# Nanobody mutations at the surface of YgiN

The target is the quinol monooxygenase YgiN from Flavobacteriaceae. Its binding site combines a helical stretch, adjoining loops and several beta strands.

Target sequence: MKKSYLTLVVHILVKEEFREEIKAALLKLIGPTRGEEGNIAYDLHQDNENPNLFLFHEKWVNQDYLTKHSQSKHIAAYRVVSKDKLENVTAFKMTELTA

Starting binder, a 117-residue nanobody: QLQLVESGGGLVQAGGSLRLSCTASGSADAMGWFRQGPGKEREFVAYIHVLGGTTYYADSVKGRFTISRDNAKNTLYLQMNSLKSEDTAVYYCAADLGWYLSDKWVWGKGTRVTVSS

Predicted structure:
Amino acid sequence: MKKSYLTLVVHILVKEEFREEIKAALLKLIGPTRGEEGNIAYDLHQDNENPNLFLFHEKWVNQDYLTKHSQSKHIAAYRVVSKDKLENVTAFKMTELTA
Amino acid sequence: QLQLVESGGGLVQAGGSLRLSCTASGSADAMGWFRQGPGKEREFVAYIHVLGGTTYYADSVKGRFTISRDNAKNTLYLQMNSLKSEDTAVYYCAADLGWYLSDKWVWGKGTRVTVSS
């Protein structure tokens, strides 16, 4: 039984003129986030056809740990850097299914 | 609709102190202060999460400025100590209404701080 954790998928569409700056800022989140209590996975992807589109695939023990993550200093730093530089963000909270 | 009203700006001599206030008409996930000095772009000063109280400061103000909230009054504060001429700016209260990684902010009108040397 391994479906008790929370899966989060976040699509981030960046304004083209800020893509490289935001890509660098997103990459800076990986180390600190993987070191957080309750983080199981934190993986960043860039779309192969639209280089302005990024995706985080995340796994957290539960909602409480995700909430603590959203209040972290590294997320605060990212929120400051990314202000007015994103086109759209869509997030999905999901349960991993098994065969 | 969330509205932010700053107060407390003024003229102060270098080395002095000043306290800025920002009253919010509603709730936000986090709040902060930004500033814009003469001929400069707006820059980050300090940030606080409403729940939990985690703070984050720009390096240029760390140790001199303290951000805090009074949750009962829905009011954000910035205590500014050891003020320098480079702290001269219009200071803006801001509310972060976005969820995780999103970019949705509300801004106040600003309050002017002038530090005389």

Every structure and binding effect here is inferred by computation, not observed in an experiment. Numbering is sequential along each chain and follows no antibody scheme. Each design is compared with its parent, the best design so far.

## G98V/L101F/D103A

In the binder's CDR3 loop, G98 grazes target R79, L101 rests against target F56 and Y78, and D103 meets target K83 and D84. How would affinity compare with G98V/L101F/D103A?

Result: Predicted affinity is far lower, and the parent stays. No reliable bound structure emerges, so contacts cannot tell us which mutation is responsible.

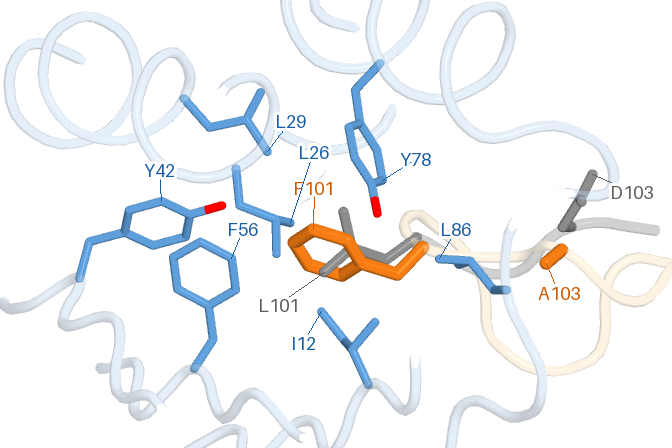
L101F and D103A near target F56, Y78 and L86, with old side chains gray, new ones orange and target residues blue. In every panel, a dashed line is a polar contact in that particular model; some don't hold up in repeat predictions, and the text doesn't count them.

## D96T/S102T/W105Q

Binder D96 forms a salt bridge with target R79. Binder S102 hydrogen-bonds to that arginine through its backbone and touches target V89, while binder W105 lies against target R79 and K83. Does D96T/S102T/W105Q bind more tightly?

Result: No; predicted binding is much weaker, and the design is dropped. Its placement is uncertain, but removing both a countercharge and an aromatic surface from around target R79 is plausibly costly.

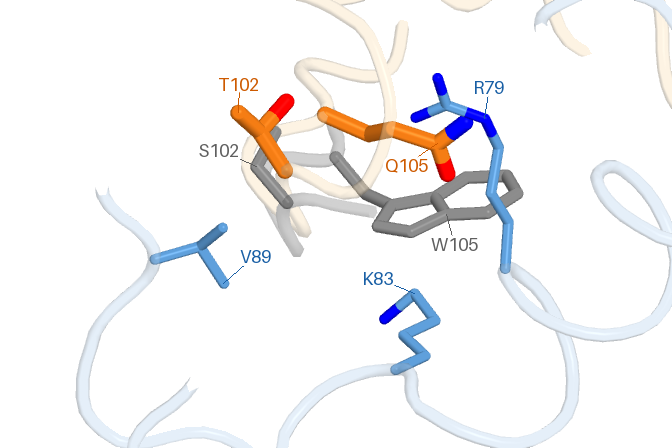
S102T and W105Q with target R79, K83 and V89.

## T54N

Binder T54, in CDR2, leans on target K73. If we swap in T54N, does the binder hold on any differently?

Result: Yes, it is predicted to lose hold, so T54 stays. The model gives no dependable new contacts. Threonine's methyl group may suit the lysine's hydrocarbon stem better than an amide does.

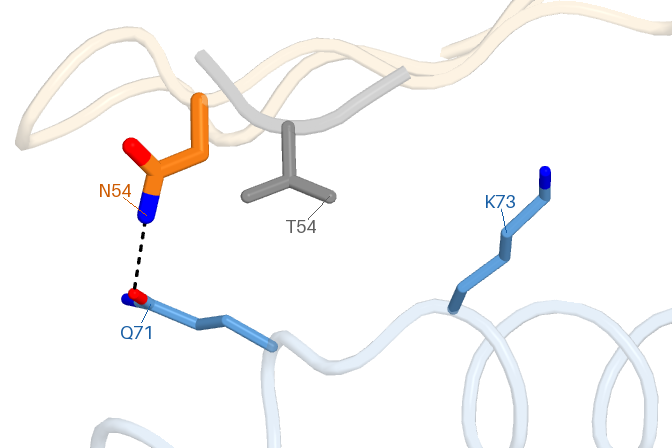
T54N beside target Q71 and K73.

## Y56R/Y100F

Binder Y56 covers target A76 and A77. Binder Y100 reaches target L8 and V10 and hydrogen-bonds to target Y42, E58 and H69. How would you describe the impact of Y56R/Y100F?

Result: Strongly negative, by prediction, and neither mutation is kept. No trustworthy pose is found. Phenylalanine lacks the hydroxyl for those polar partners, and arginine brings charge to an alanine patch; either could matter.

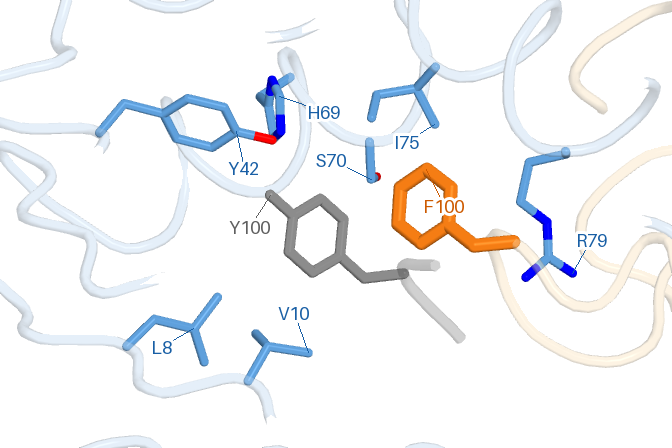
Y100F laid onto the parent's pose, among target L8, V10, Y42 and H69.

## D103N

Binder D103 touches target K83 and hydrogen-bonds to the backbone of target D84, close to that residue's acidic side chain. If we make D103N, do we lose affinity?

Result: No, we gain a great deal of predicted affinity, and this becomes the parent. Binder N103 hydrogen-bonds to target S82. Target R79 gains a salt bridge from binder D29 and a hydrogen bond from binder Y47, and binder Y56 reaches target V80. The neutral amide probably relieves charge repulsion while preserving size and polarity.

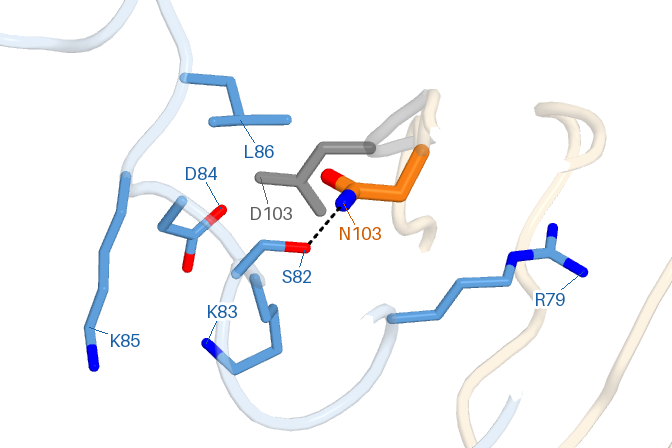
D103N with target S82, K83 and D84.

## H49Y/Y56M/N103S

In the CDR2 region, binder H49 touches target Q71, and binder Y56 covers target A77 and V80. Binder N103 bonds to target S82. Is H49Y/Y56M/N103S better, worse or the same for binding?

Result: Better, as computed, and all three mutations carry forward. Binder Y49 settles against the helical stretch, hydrogen-bonding to the backbone of target S70, S72 and A76. Binder M56 spans target A76, A77 and V80, while binder S103 makes little contact. Fuller coverage of the helix may outweigh the lost bond to target S82, though the contributions cannot be separated.

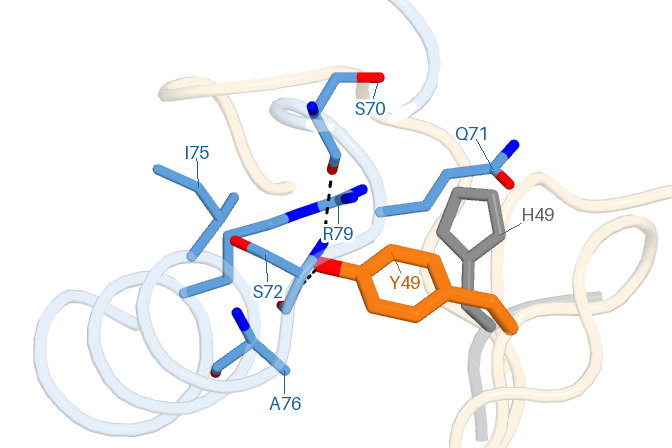
H49Y with target S70, Q71, S72 and A76.

## Y47H

Binder Y47, at the start of CDR2, sits against target A76 and V80. Imagine a version differing only by Y47H: how would its affinity compare?

Result: Predicted affinity is much lower, so Y47 stays. Binder H47 retains target A76, but both it and binder M56 lose target V80. The smaller, more polar ring seems unable to complete this hydrophobic patch.

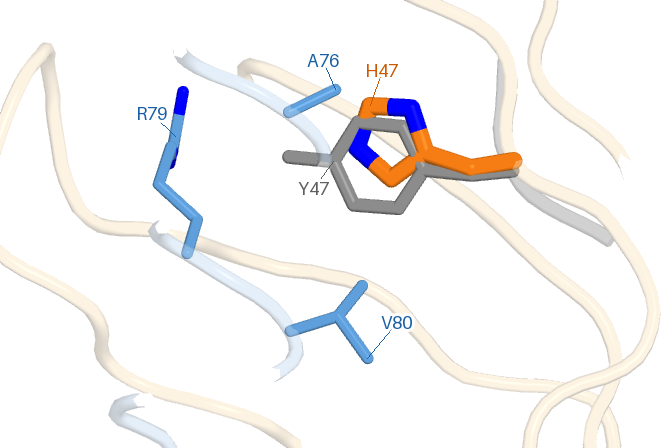
Y47H facing target A76, R79 and V80.

## Y49I/M56R

Binder Y49 contacts target S70, Q71, S72 and A76, and binder M56 covers target A76, A77 and V80. Does Y49I/M56R bind more tightly?

Result: No; modelled binding is far weaker, and the parent stands. Binder I49 touches target Q71 and A76 without hydrogen bonds, binder R56 keeps only target A77, and binder F34 loses target V80. Losing the ring and placing charge over a nonpolar surface are both plausible costs.

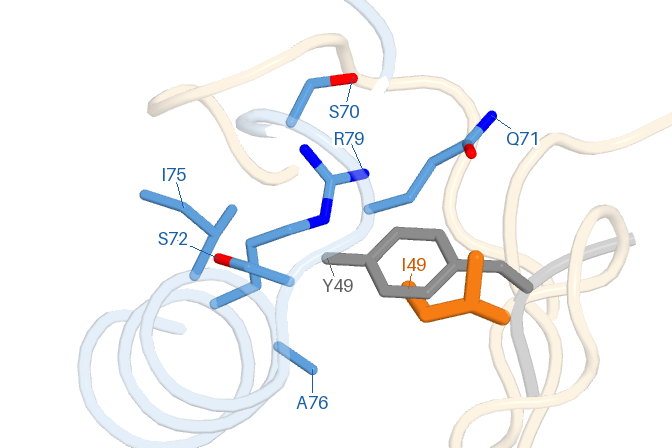
Y49I near target S70, Q71 and A76.

## T55Q

Binder T55 only brushes target K73. If we swap in T55Q, does the binder hold on any differently?

Result: Not really; predicted binding is about the same, and the parent is retained. Binder Q55 is equally peripheral, which probably explains the tolerance. Elsewhere, binder W99 gains contact with target K93, while binder Y49 loses its bond to target S72.

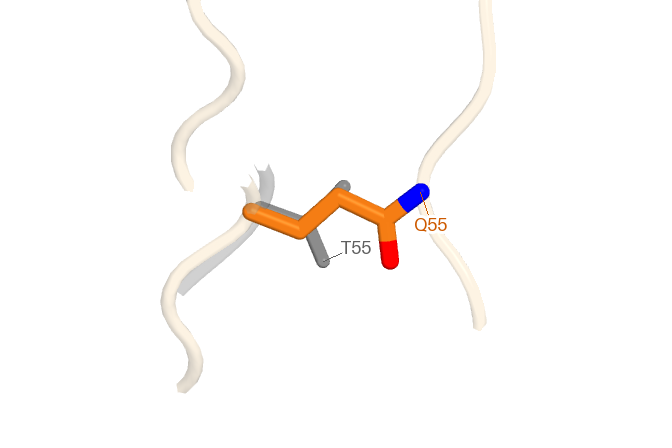
T55Q, with no target residue close enough to draw.

## Y47R/L51Q/L101I

Binder Y47 covers target A76 and V80, binder L51 skims target Q71, and binder L101 nestles among target I12, F56 and Y78. What is the impact of Y47R/L51Q/L101I?

Result: Strongly negative in the prediction, so the design is set aside. It has no reliable pose to interpret. Charge at binder position 47 or altered branching at 101 could disturb nonpolar packing.

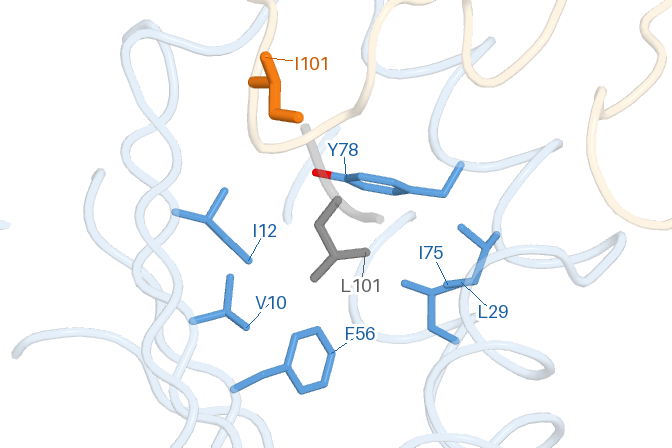
L101I laid onto the parent's pose, near target I12, F56 and Y78.

## Y49S/G98R/L101R

Binder Y49 lies along target S70, Q71 and A76, the backbone of binder G98 bonds to target R79, and binder L101 contacts target I12, F56 and Y78. If we make Y49S/G98R/L101R, do we lose affinity?

Result: Yes, predicted affinity falls sharply, and the parent stays. Without a credible complex, reasons are tentative: serine removes a ring, one arginine may repel target R79, and the other brings charge to a hydrophobic pocket.

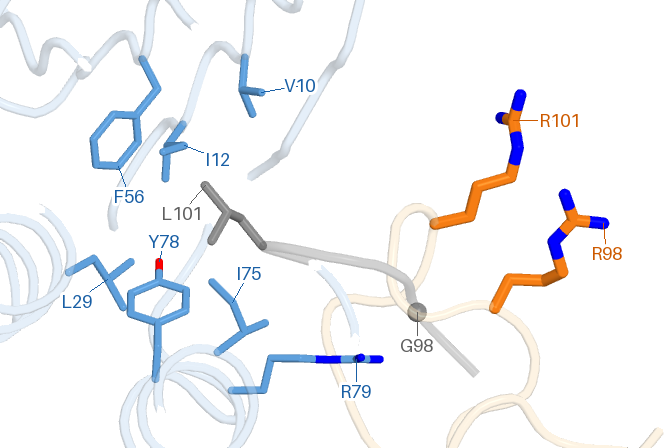
L101R and G98R laid onto the parent's pose, near target F56, Y78 and R79.

## Y49F/S103N

Binder Y49 hydrogen-bonds to the backbone of target S70, S72 and A76, while binder S103 scarcely reaches target R79 and S82. Is Y49F/S103N better, worse or the same?

Result: Better, by prediction, and it becomes the parent. Binder F49 rests on target Q71 and A76, and binder N103 restores the bond to target S82. Binder Y47 bonds to target R79, and the backbone of binder G52 to target Q71. The tyrosine hydroxyl appears dispensable here, although the gain could come from either mutation.

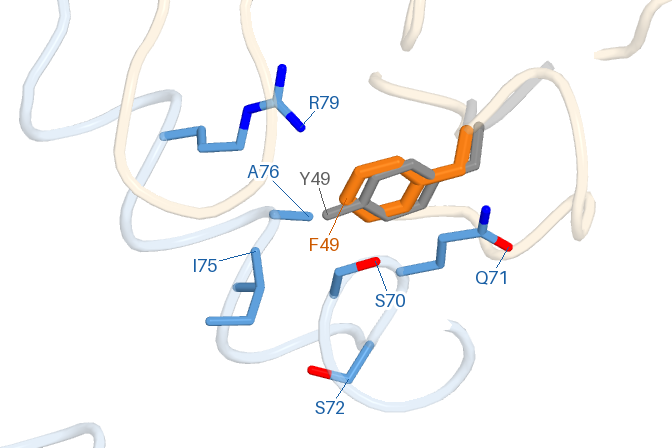
Y49F alongside target S70, Q71, S72 and A76.

## F49L/N103P

Binder F49 touches target Q71 and A76, and binder N103 bonds to target S82. How would the affinity of F49L/N103P compare with the parent's?

Result: It is predicted to be far lower, and neither mutation is kept. Binder L49 retains only target Q71, and binder P103 touches target R79 and S82 without hydrogen bonding. Target R79 loses its links to binder D29 and S102, though it gains one to binder W99. Proline may reshape CDR3 while leucine covers less of the helix.

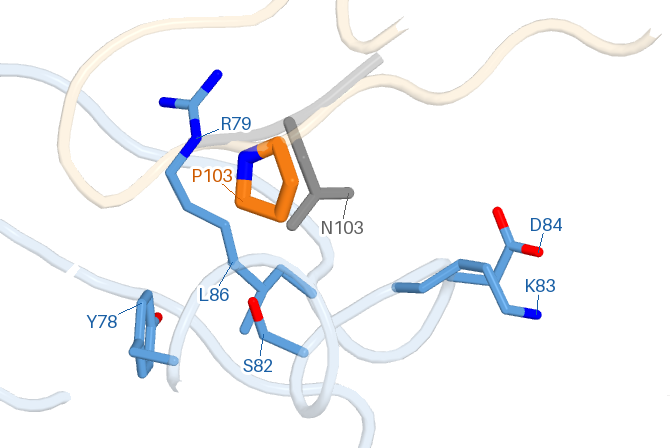
N103P among target R79, S82 and K83.

## L101G

Binder L101 occupies the pocket lined by target I12, F56 and Y78. If we swap in L101G, does the binder hold on any differently?

Result: Yes, its predicted hold is much weaker, so L101 stays. Binder G101 makes a backbone hydrogen bond with target V89, but binder Y100 loses target L8 and Y42. Leucine probably both fills the pocket and helps position its neighbour.

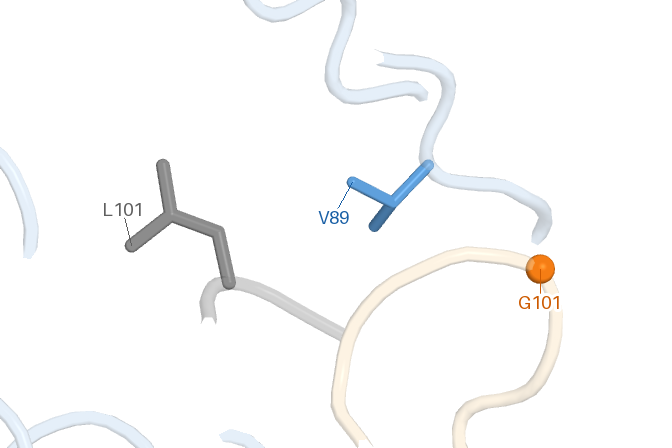
L101G near target V89, with the parent laid onto the new pose.

## F49N/M56I/S102W

Binder F49 meets target Q71 and A76, binder M56 spans target A76, A77 and V80, and binder S102 contacts target R79 and V89. How would you describe the impact of F49N/M56I/S102W?

Result: Strongly negative, as modelled, and the parent stands. Binder N49 hardly reaches target Q71, binder I56 misses target V80, and target R79 loses hydrogen bonds from binder Y47 and G98. Binder W102 spreads across target L86 through V89, but this added surface apparently cannot compensate.

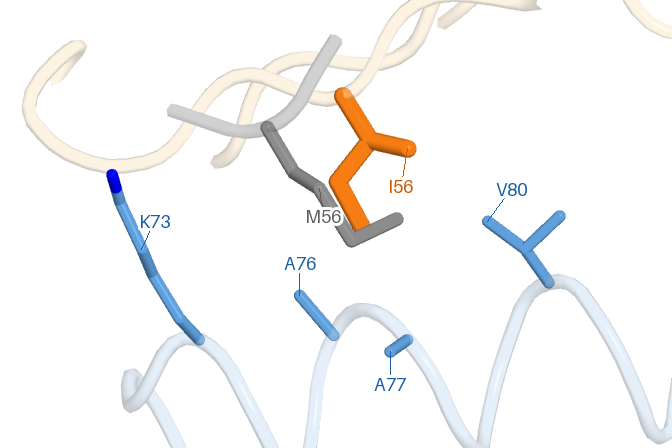
M56I over target A76, A77 and V80.

## F49L/G52L/N103S

Binder F49 lies against target Q71 and A76, the backbone of binder G52 bonds to target Q71, and binder N103 bonds to target S82. If we make F49L/G52L/N103S, do we lose affinity?

Result: Yes, predicted affinity falls, and the design is dropped. Binder L49 adds contact with target R79, and binder L52 with target K68. However, binder S103 has no stable partner, and binder M56 loses target A76 and V80. These losses may outweigh the additions.

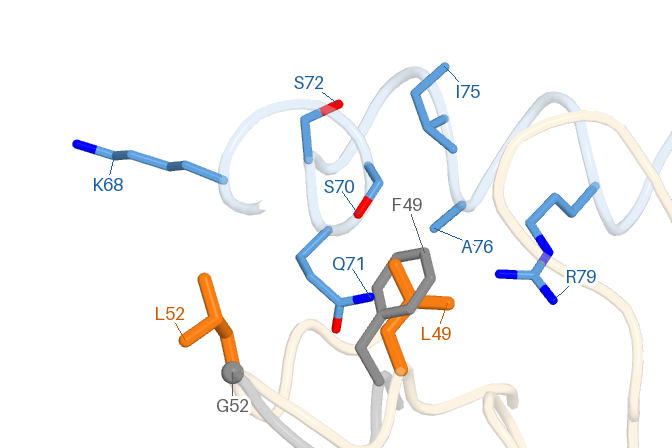
F49L and G52L with target K68, Q71, A76 and R79.

## F49H

The ring of binder F49 spans target Q71 and A76. Is F49H better, worse or the same for binding?

Result: Worse, by prediction, so F49 stays. Binder H49 keeps only target Q71, and the backbone bonds from binder G52 to target Q71 and binder S102 to target R79 disappear. A larger, less polar ring seems to seat better on the helix.

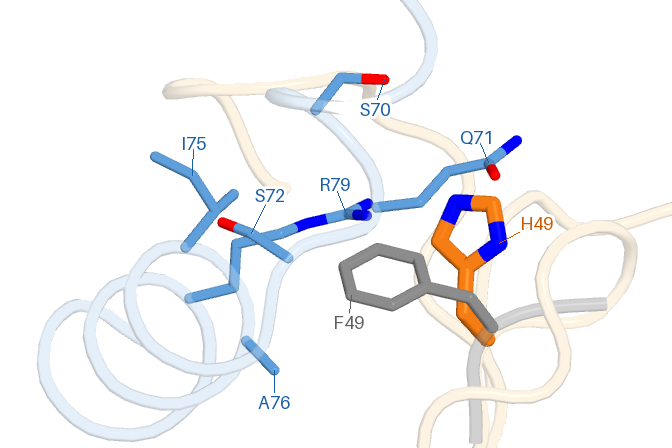
F49H beside target Q71, A76 and R79.

## L51F

Binder L51, in CDR2, makes only glancing contact with target Q71. Does L51F bind more tightly?

Result: No, predicted binding is essentially unchanged, and the parent is kept. The backbone of binder F51 bonds to target Q71 as that of binder G52 lets go. This looks like an even exchange, with little role for the side chain.

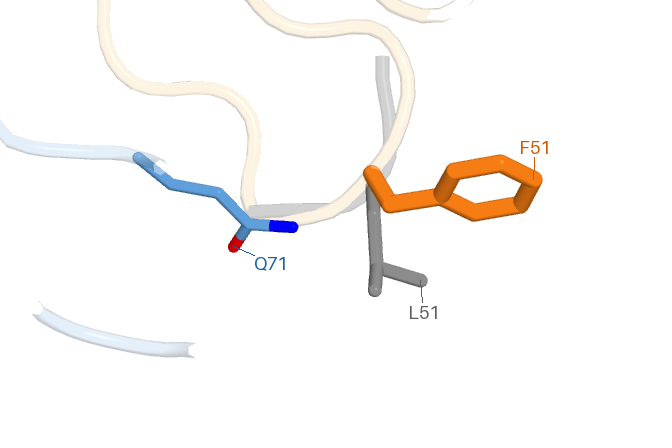
L51F next to target Q71.

## H49F/Y56M/D103N and what the target wants

The best design overall carries H49F/Y56M/D103N relative to the start. It is predicted to bind far better, and its interface is modelled with confidence.

Final sequence: QLQLVESGGGLVQAGGSLRLSCTASGSADAMGWFRQGPGKEREFVAYIFVLGGTTMYADSVKGRFTISRDNAKNTLYLQMNSLKSEDTAVYYCAADLGWYLSNKWVWGKGTRVTVSS

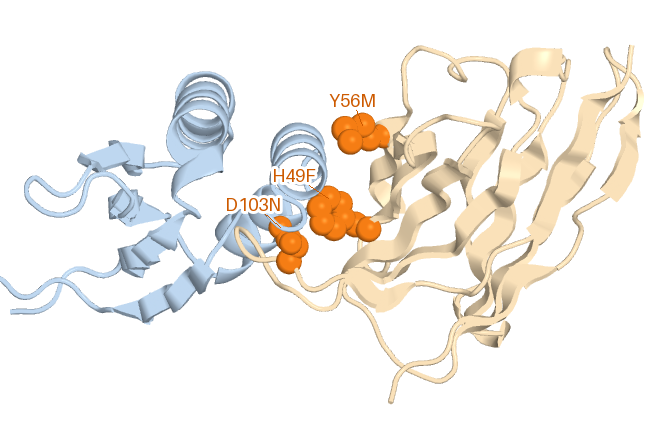
The whole final complex, with the target pale blue, the binder pale orange and side chains that differ from the start as orange spheres.

In the binder's CDR3, the predictions favor leucine at 101 for the hydrophobic pocket of target I12, F56 and Y78. Tyrosine at 100 offers a ring to target L8 and V10 and hydrogen bonds to target Y42, E58 and H69, although it is never mutated alone. At binder position 103, neutral asparagine bonds to target S82 without placing a negative charge beside target D84.

Along the target's helical stretch, they favor binder Y47, a phenyl ring at binder position 49 and threonine at 54. Binder M56 fits target A76, A77 and V80, but its own contribution is not isolated. Target R79 is held by binder D29, D96 and Y47 and by the CDR3 backbone, while binder W105 and W107 lie against target K83.

Binder positions 51 and 55 tolerate the single mutations tried. The predictions argue against emptying the leucine pocket, shrinking the rings on the helix or keeping an acid at 103. Less directly, the combined mutations warn against putting arginine on the nonpolar patches, introducing proline at 103 or stripping target R79 of its partners.